# Tuning a nanobody against a bacterial Fic family protein

The surface this nanobody covers on its target, a bacterial Fic family protein, is mostly helical, with loops at the edges. An N-terminal helix offers charged and polar side chains and a tyrosine, while helices further along the chain present a leucine-rich patch.

Target sequence: MREIIYITPEQAKVTHAKTIEYSGGGTLEELDFGRLQSVLYNIQNDDWYPTFVDKLTHLFFCTCQFHCFADGNKRLAITLSTLFLLQNGYLGIAQNFLARWK

Starting nanobody: QVQLQESGGGLVQAGGSLRLSCAASGSIFGILSRGWYRQAPGKQREFVAISLGERTEYAGSVKGRFTISRDNAKNTVYLQMNSLEPEDTAVYYCNVLTFEGIYWGQGTQVTVSA

Here is the predicted structure of the unmutated complex.
Amino acid sequence: MREIIYITPEQAKVTHAKTIEYSGGGTLEELDFGRLQSVLYNIQNDDWYPTFVDKLTHLFFCTCQFHCFADGNKRLAITLSTLFLLQNGYLGIAQNFLARWK
Amino acid sequence: QVQLQESGGGLVQAGGSLRLSCAASGSIFGILSRGWYRQAPGKQREFVAISLGERTEYAGSVKGRFTISRDNAKNTVYLQMNSLEPEDTAVYYCNVLTFEGIYWGQGTQVTVSA
């Protein structure tokens, strides 16, 4: 069985900081990072999220909706989801996903 | 647009080492992560290693033997491959993830003989 390589909280924070830098402004303020940390932990539970698609879907929509940061949440959701796909070998899907949401 | 050029592949005996390089050029502002993937004959391209900020992650099969690093001044990412095994034989690709797209190099062949 192939093990899933999960997004870590540290990867999420670095990705957010890069999102703000790329956008040419905004704030790094964390409004509720604990919600994103919980998502990153919870998607590892196979009883709750049995398939990769379940895990990806939850990561994407929760990151988008939870406003864990003052700025950059939408792009963060897109980028973390793309990274999750790439790390787990869904290369064509990752390419199409990023292109669709840009 | 980002252009990537891998180098450092070749033929090596089992137990040996190689260091792969991937130089990035073009519109390199906005590179989020740099990674290495590989594709063995008859297999799907698979993840090997990724560098994002100061974090690195590895596929389980290479952990402890391979090390990803980078030189920001040269816009180059490296893959140090130690204790090579015949099953590491593959075309190795670097990639970058940017906020505008995913870009791939052309690949470099690594062949590990018994």

Nothing here is measured: the structures and binding effects are all computational predictions. Numbering is sequential along each chain, not an antibody scheme. Every substitution is in the binder, and each step is compared with the parent, the best design up to that point.

## 1. p.Glu100Gln/p.Ile102Asn

In CDR3, Glu100 hydrogen-bonds to target Tyr22, while Ile102 rests against target Leu86, Ala94 and Gln95. The pair gives a large predicted loss and is discarded. No reliable pose emerges, but putting a polar amide on a largely nonpolar patch is a plausible cost, as is removing the glutamate's charge.

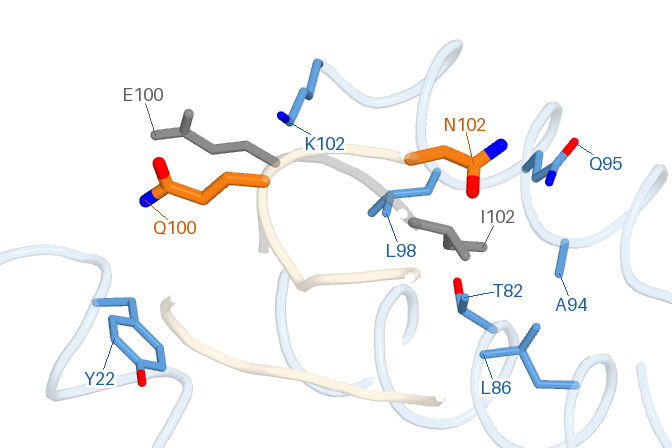
Binder p.Glu100Gln/p.Ile102Asn near target Tyr22, Leu86, Ala94 and Gln95, with old side chains gray, new ones orange and target residues blue. Each close-up shows one of several predicted models, with close polar atoms joined by dashes; the discussion ignores those that don't recur across predictions.

## 2. p.Ile50Lys/p.Phe99Leu

Ile50 in CDR2 touches target Gln87, and Phe99 in CDR3 sits among target Lys18, Thr19, Tyr22, Arg75 and Thr79. This variant ranks far worse, so the parent stays. Its placement is uncertain. Leucine may fill the ring's site poorly, or lysine may bring charge where it is hard to accommodate.

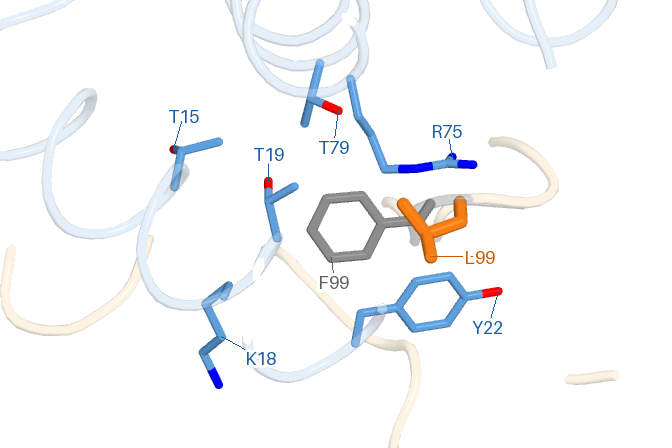
Binder p.Phe99Leu, overlaid on the parent's pose, among target Lys18, Thr19, Tyr22, Arg75 and Thr79.

## 3. p.Leu97His/p.Phe99Tyr

CDR3's Leu97 lies against target Leu83 and Leu86, and Phe99 occupies the site beside target Tyr22. The variant is predicted to bind worse and is dropped. His97 touches target Thr79, Thr82 and Leu86 but loses Leu83. Tyr99 hydrogen-bonds to the backbone of target Lys18 and Thr19 but leaves Thr79. The new bonds may not repay the cost of burying polar groups.

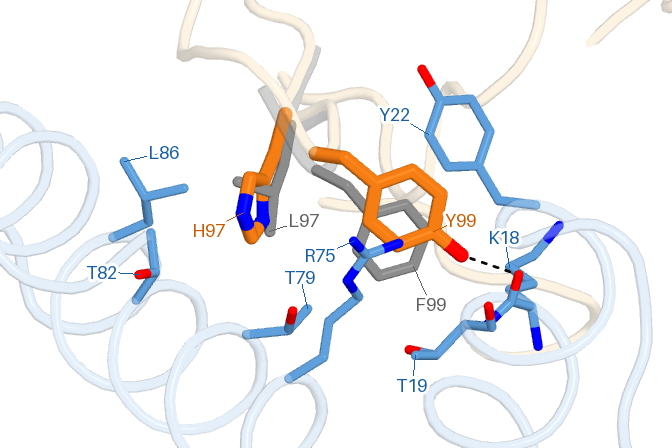
Binder p.Leu97His/p.Phe99Tyr with target Lys18, Thr19, Tyr22, Thr79, Thr82 and Leu86.

## 4. p.Glu57Pro/p.Thr98Ile

Both residues are peripheral: Glu57 in CDR2 grazes target Thr8 and Gln11, and Thr98 in CDR3 grazes target Leu98. The result is a predicted loss, and neither is kept. Pro57 meets target Ile5, Ile98 remains marginal, and binder Leu32 loses target Thr15. These contacts do not clearly explain the outcome.

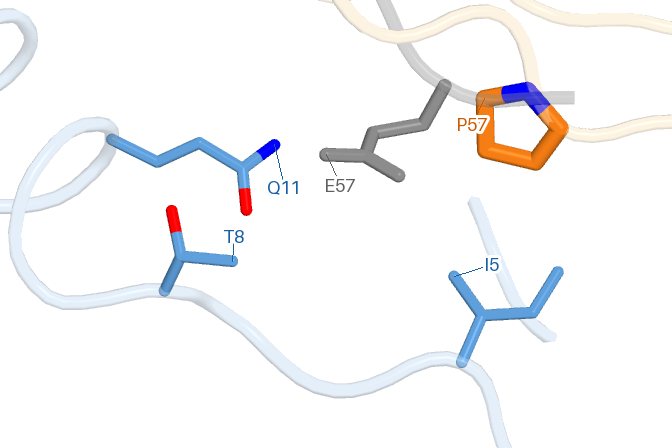
Binder p.Glu57Pro near target Ile5, Thr8 and Gln11.

## 5. p.Leu97Tyr/p.Phe99His

Leu97 starts on target Leu83 and Leu86, and Phe99 between target Tyr22, Arg75 and their neighbours. The combination ranks worse and is set aside. Tyr97 extends its reach to target Thr79, Thr82 and Leu98, but His99 leaves its site and only brushes target Lys102. Vacating that site may outweigh any benefit from the larger ring at 97.

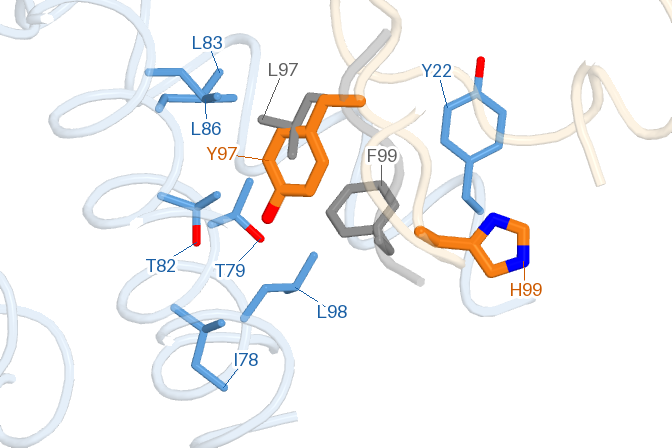
Binder p.Leu97Tyr/p.Phe99His with target Tyr22, Thr79, Thr82, Leu83, Leu86 and Leu98.

## 6. p.Leu52Asp/p.Leu97Phe

Leu52 in CDR2 contacts target Val14 and Leu83, while Leu97 contacts target Leu83 and Leu86. Together the substitutions give a predicted gain and form the new parent. Phe97 covers target Thr79, Thr82, Leu83, Leu86 and Leu98, this time with binder Phe99 still in place. Asp52 makes a backbone hydrogen bond to target Lys18. Fuller nonpolar packing is an attractive explanation, though the two contributions cannot be separated.

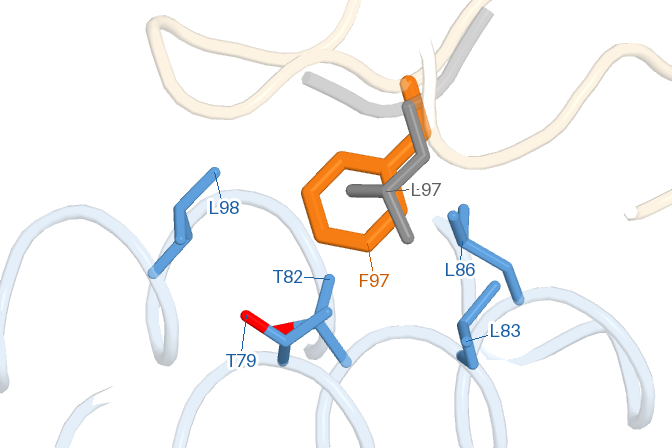
Binder p.Leu97Phe against target Thr79, Thr82, Leu83, Leu86 and Leu98.

## 7. p.Phe97His/p.Phe99Val

These two CDR3 rings cover the target's leucine patch and its Tyr22 site, respectively. Replacing both is predicted to destabilize the complex severely, and the parent stands. The binder adopts a different pose, with His97 hydrogen-bonding to target Thr82 and Val99 only skimming target Gln11 and Leu83. The phenylalanines probably help fix the binding orientation.

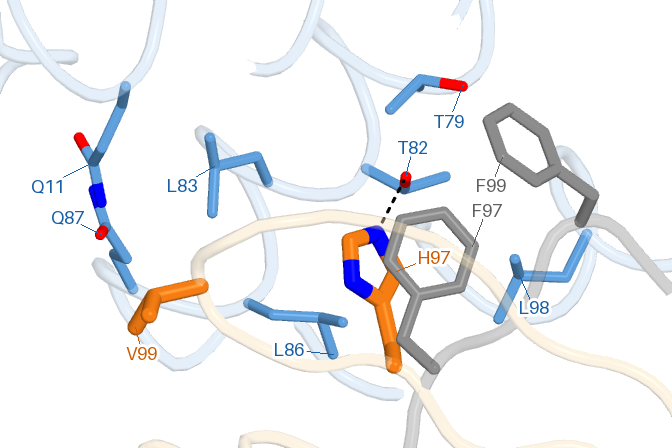
Binder p.Phe97His/p.Phe99Val with target Gln11, Thr82, Leu83, Leu86 and Leu98.

## 8. p.Gly53Asp

Gly53 in CDR2 has no persistent contact with the target. With aspartate there, the nanobody is predicted to bind better, and the substitution is carried forward. Asp53 forms a salt bridge with target Lys18, whose backbone hydrogen-bond partner also shifts from binder Asp52 to Ile31. Binder Glu54 now reaches target Glu10 and Gln11. This lone substitution earns the credit, most likely by pairing a carboxylate with the lysine's positive charge.

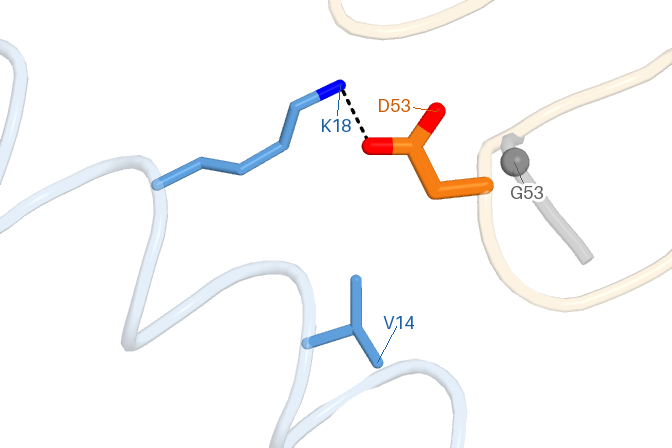
Binder p.Gly53Asp beside target Val14 and Lys18.

## 9. p.Phe29Asp/p.Phe97Leu

Phe29 in CDR1 leans on target Tyr22, and Phe97 spans the leucine patch. The variant is inferior by the score and is not retained. Asp29 finds no stable partner, while Leu97 keeps target Thr82, Leu83 and Leu86 but falls short of Thr79 and Leu98. Reduced nonpolar coverage at either site could be responsible.

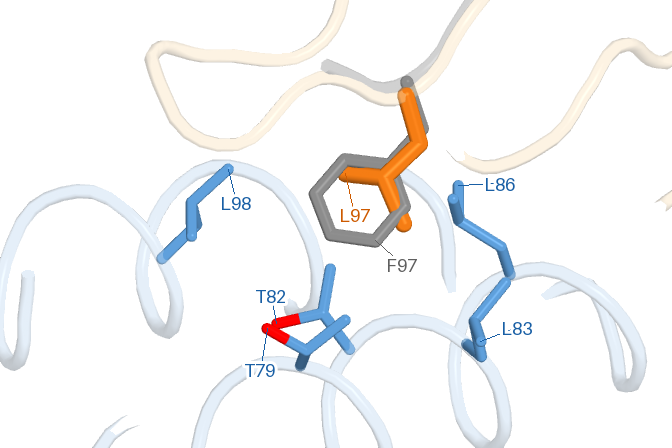
Binder p.Phe97Leu with target Thr79, Thr82, Leu83, Leu86 and Leu98.

## 10. p.Glu54Gly

Glu54 in CDR2 lies along target Glu10, Gln11 and Val14. Removing its side chain leaves the ranking essentially unchanged, so the parent is kept. Gly54 has little contact, while binder Asp53 picks up target Val14. The glutamate seems to add little overall, perhaps because like charges on it and target Glu10 offset its packing.

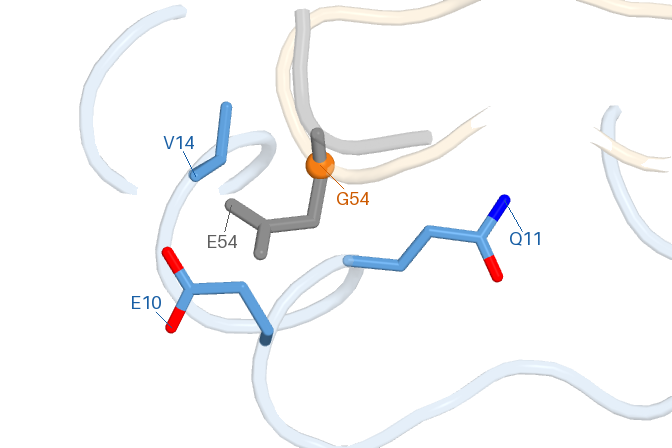
Binder p.Glu54Gly near target Glu10, Gln11 and Val14.

## 11. p.Arg55His/p.Phe97Thr

Arg55 in CDR2 hydrogen-bonds to target Gln11 and the backbone of target Tyr6, while Phe97 covers the leucine patch. A large predicted loss follows, and both substitutions are rejected. His55 only grazes target Glu10 and Gln11, Thr97 retains just Leu86, and binder Asp52 loses its hydrogen bond to target Gln11. Both replacements appear too short to do their predecessors' jobs.

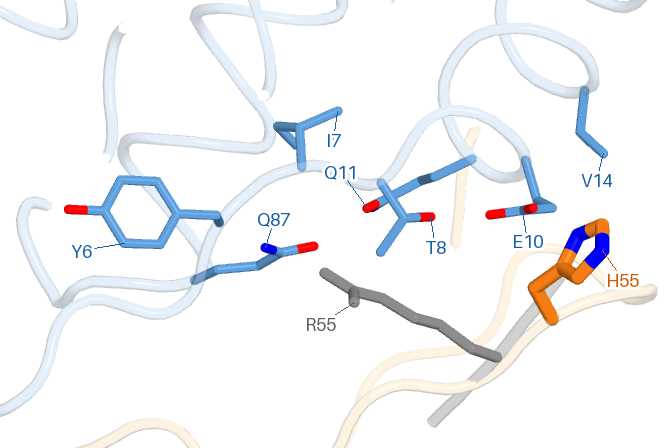
Binder p.Arg55His near target Tyr6, Glu10 and Gln11.

## 12. p.Phe29Pro/p.Phe99Tyr

Both phenylalanines touch target Tyr22, and Phe99 also contacts target Lys18, Thr19 and Arg75. The pair ranks worse and goes no further. Pro29 nearly loses the target tyrosine. Tyr99 hydrogen-bonds to the backbone of target Thr15, Lys18 and Thr19 but gives up Arg75, and binder Phe97 slips off target Leu98. As in step 3, extra hydrogen bonds apparently fail to make up for lost packing.

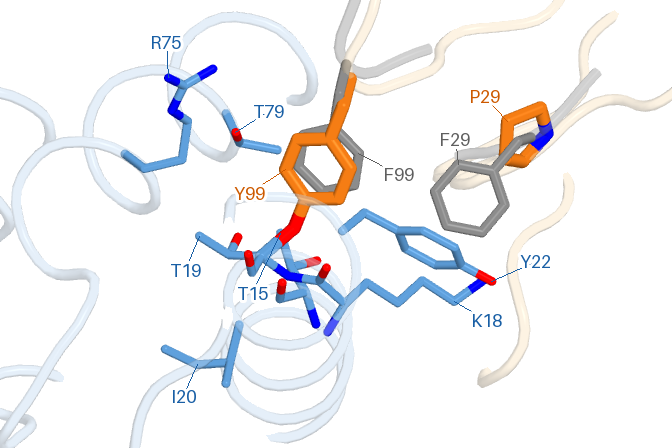
Binder p.Phe29Pro/p.Phe99Tyr with target Thr15, Lys18, Thr19, Tyr22 and Arg75.

## 13. p.Gly101Met

Gly101 in CDR3 is only just in reach of target Leu98. Methionine makes no appreciable difference to predicted binding and is not adopted. Its own contact is equally faint, although binder Glu100 gains packing on target Tyr22 and binder Trp104 a hydrogen bond to target Gln95. Added bulk here seems to find little to engage.

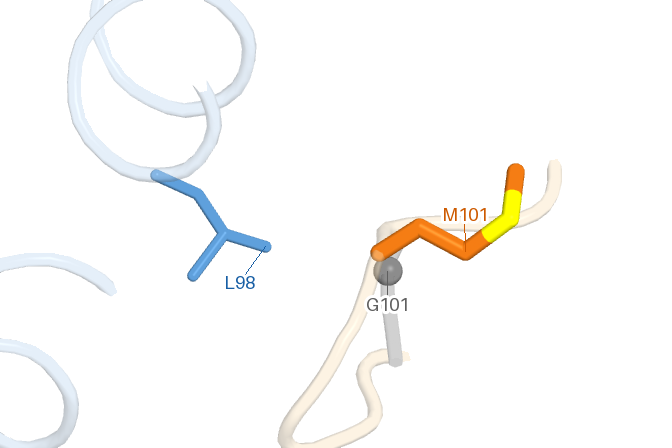
Binder p.Gly101Met beside target Leu98.

## 14. p.Leu32Val/p.Glu54Gly

Leu32 in CDR1 touches target Lys18 and Thr79, and Glu54 touches target Glu10, Gln11 and Val14. This pair is predicted to stabilize the complex and becomes the parent. Val32 sits on target Thr79 and Leu83, Gly54 keeps only faint contacts, and binder Phe99 regains target Thr79. Since p.Glu54Gly alone is neutral in step 10, valine is the likely contributor, possibly with the glycine's help. Its compact side chain may let neighbouring residues seat better.

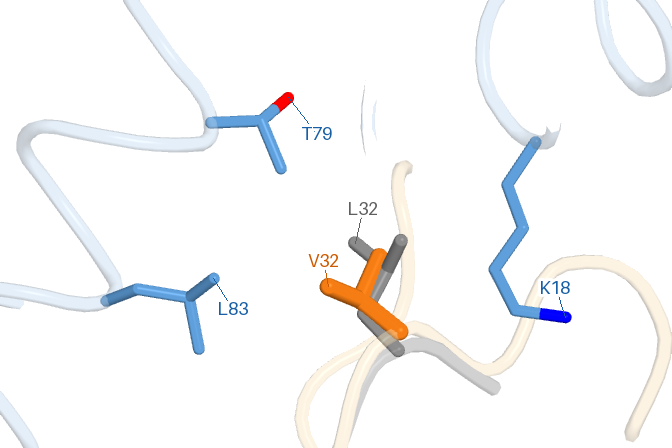
Binder p.Leu32Val with target Lys18, Thr79 and Leu83.

## 15. p.Asp53Val/p.Ile102Pro

Asp53 holds the salt bridge to target Lys18 and touches target Val14, while Ile102 covers target Leu86, Ala94, Gln95 and Leu98. The variant is predicted to bind far worse and is abandoned. In an altered pose, Val53 has no lasting contact and Pro102 meets target Trp101. Losing the charge pair and the isoleucine's packing together probably unseats the binder.

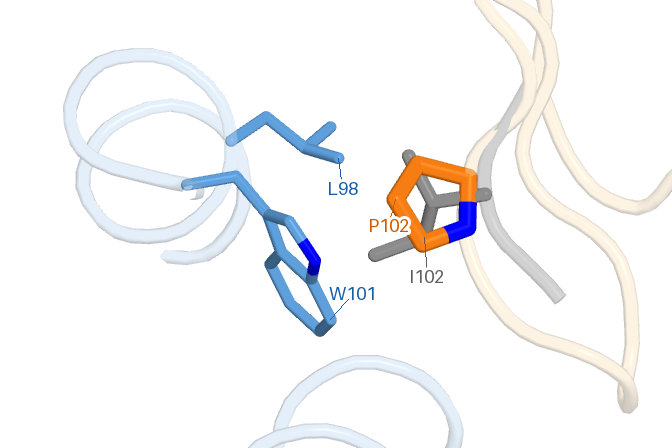
Binder p.Ile102Pro near target Leu98 and Trp101, with the parent overlaid on the variant's pose.

## 16. p.Asp53Ile/p.Ile102Val

Asp53 again starts paired with target Lys18, and Ile102 on the patch around target Leu86. The predicted loss is large, leaving the parent in place. Ile53 still touches target Val14 and Lys18 but cannot form a salt bridge, and Val102 retains only target Gln95. This suggests that charge matters at 53, reach matters at 102, or both.

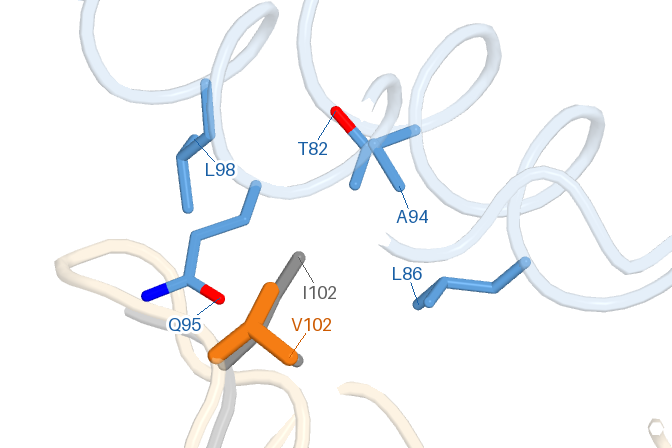
Binder p.Ile102Val with target Leu86, Ala94, Gln95 and Leu98.

## 17. p.Phe29Tyr/p.Ser33Pro

In CDR1, Phe29 rests on target Tyr22 and Ser33 just brushes target Leu83. The variant ranks much worse and is discarded. Pro33 gains packing on target Leu83, but Tyr29 disengages. Binder Ile31, Val32 and Asp52 also lose contacts with target Lys18, Thr79 and Gln11, respectively. Such scattered losses suggest that proline reshapes the loop, though the tyrosine may contribute.

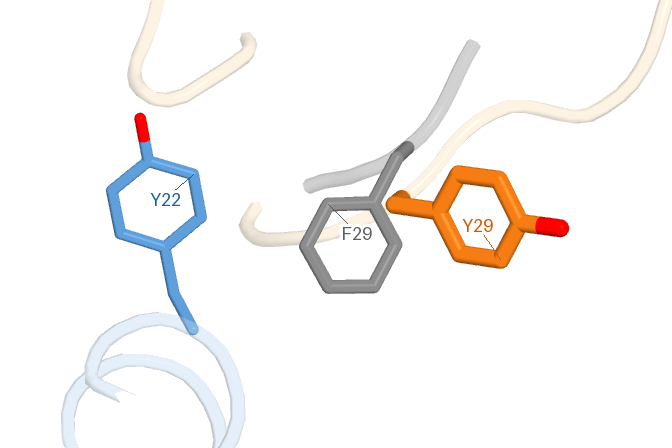
Binder p.Phe29Tyr beside target Tyr22.

## The best design and what this target wants

The best design comes from step 14 and carries p.Leu32Val/p.Leu52Asp/p.Gly53Asp/p.Glu54Gly/p.Leu97Phe. It ranks far better than the starting nanobody, and its interface is modelled with confidence.

Final nanobody: QVQLQESGGGLVQAGGSLRLSCAASGSIFGIVSRGWYRQAPGKQREFVAISDDGRTEYAGSVKGRFTISRDNAKNTVYLQMNSLEPEDTAVYYCNVFTFEGIYWGQGTQVTVSA

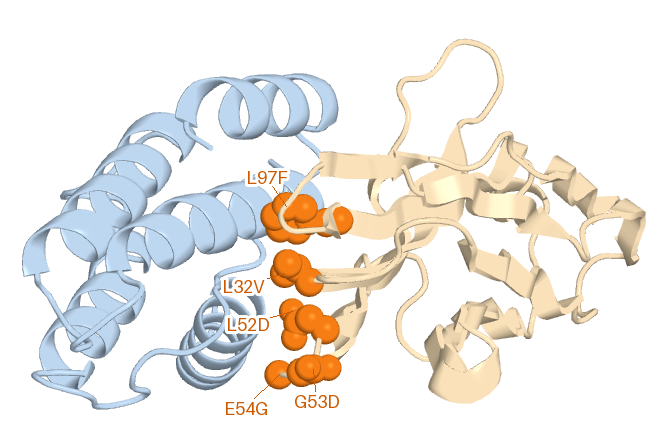
The final complex, with the target pale blue, the binder pale orange and side chains that differ from the start as orange spheres.

The predictions favor a nonpolar CDR3 core: Phe97 across target Thr79, Thr82, Leu83, Leu86 and Leu98, Phe99 between target Tyr22 and Arg75, and Ile102 over target Leu86 and Ala94. In CDR1, they favor Phe29 on target Tyr22 and a compact Val32 by target Leu83. Most of these positions change only in pairs, so their individual importance is inferred.

Toward the target's N-terminal helix, the predictions favor polar partners. The clearest case is Asp53 opposite target Lys18. Binder Asp52 and Arg55 hydrogen-bond to target Gln11, and binder Glu100 to target Tyr22. Framework Tyr37, Arg45 and Trp104 contact target Leu91, and Phe47 contacts target Ile5 and Gln87, but these positions are untested. Binder positions 54 and 101 tolerate the substitutions tried.

The predictions argue against shrinking the core side chains or making them more polar, even for extra hydrogen bonds, against removing the charge at 53, and, more tentatively, against proline in the contact loops.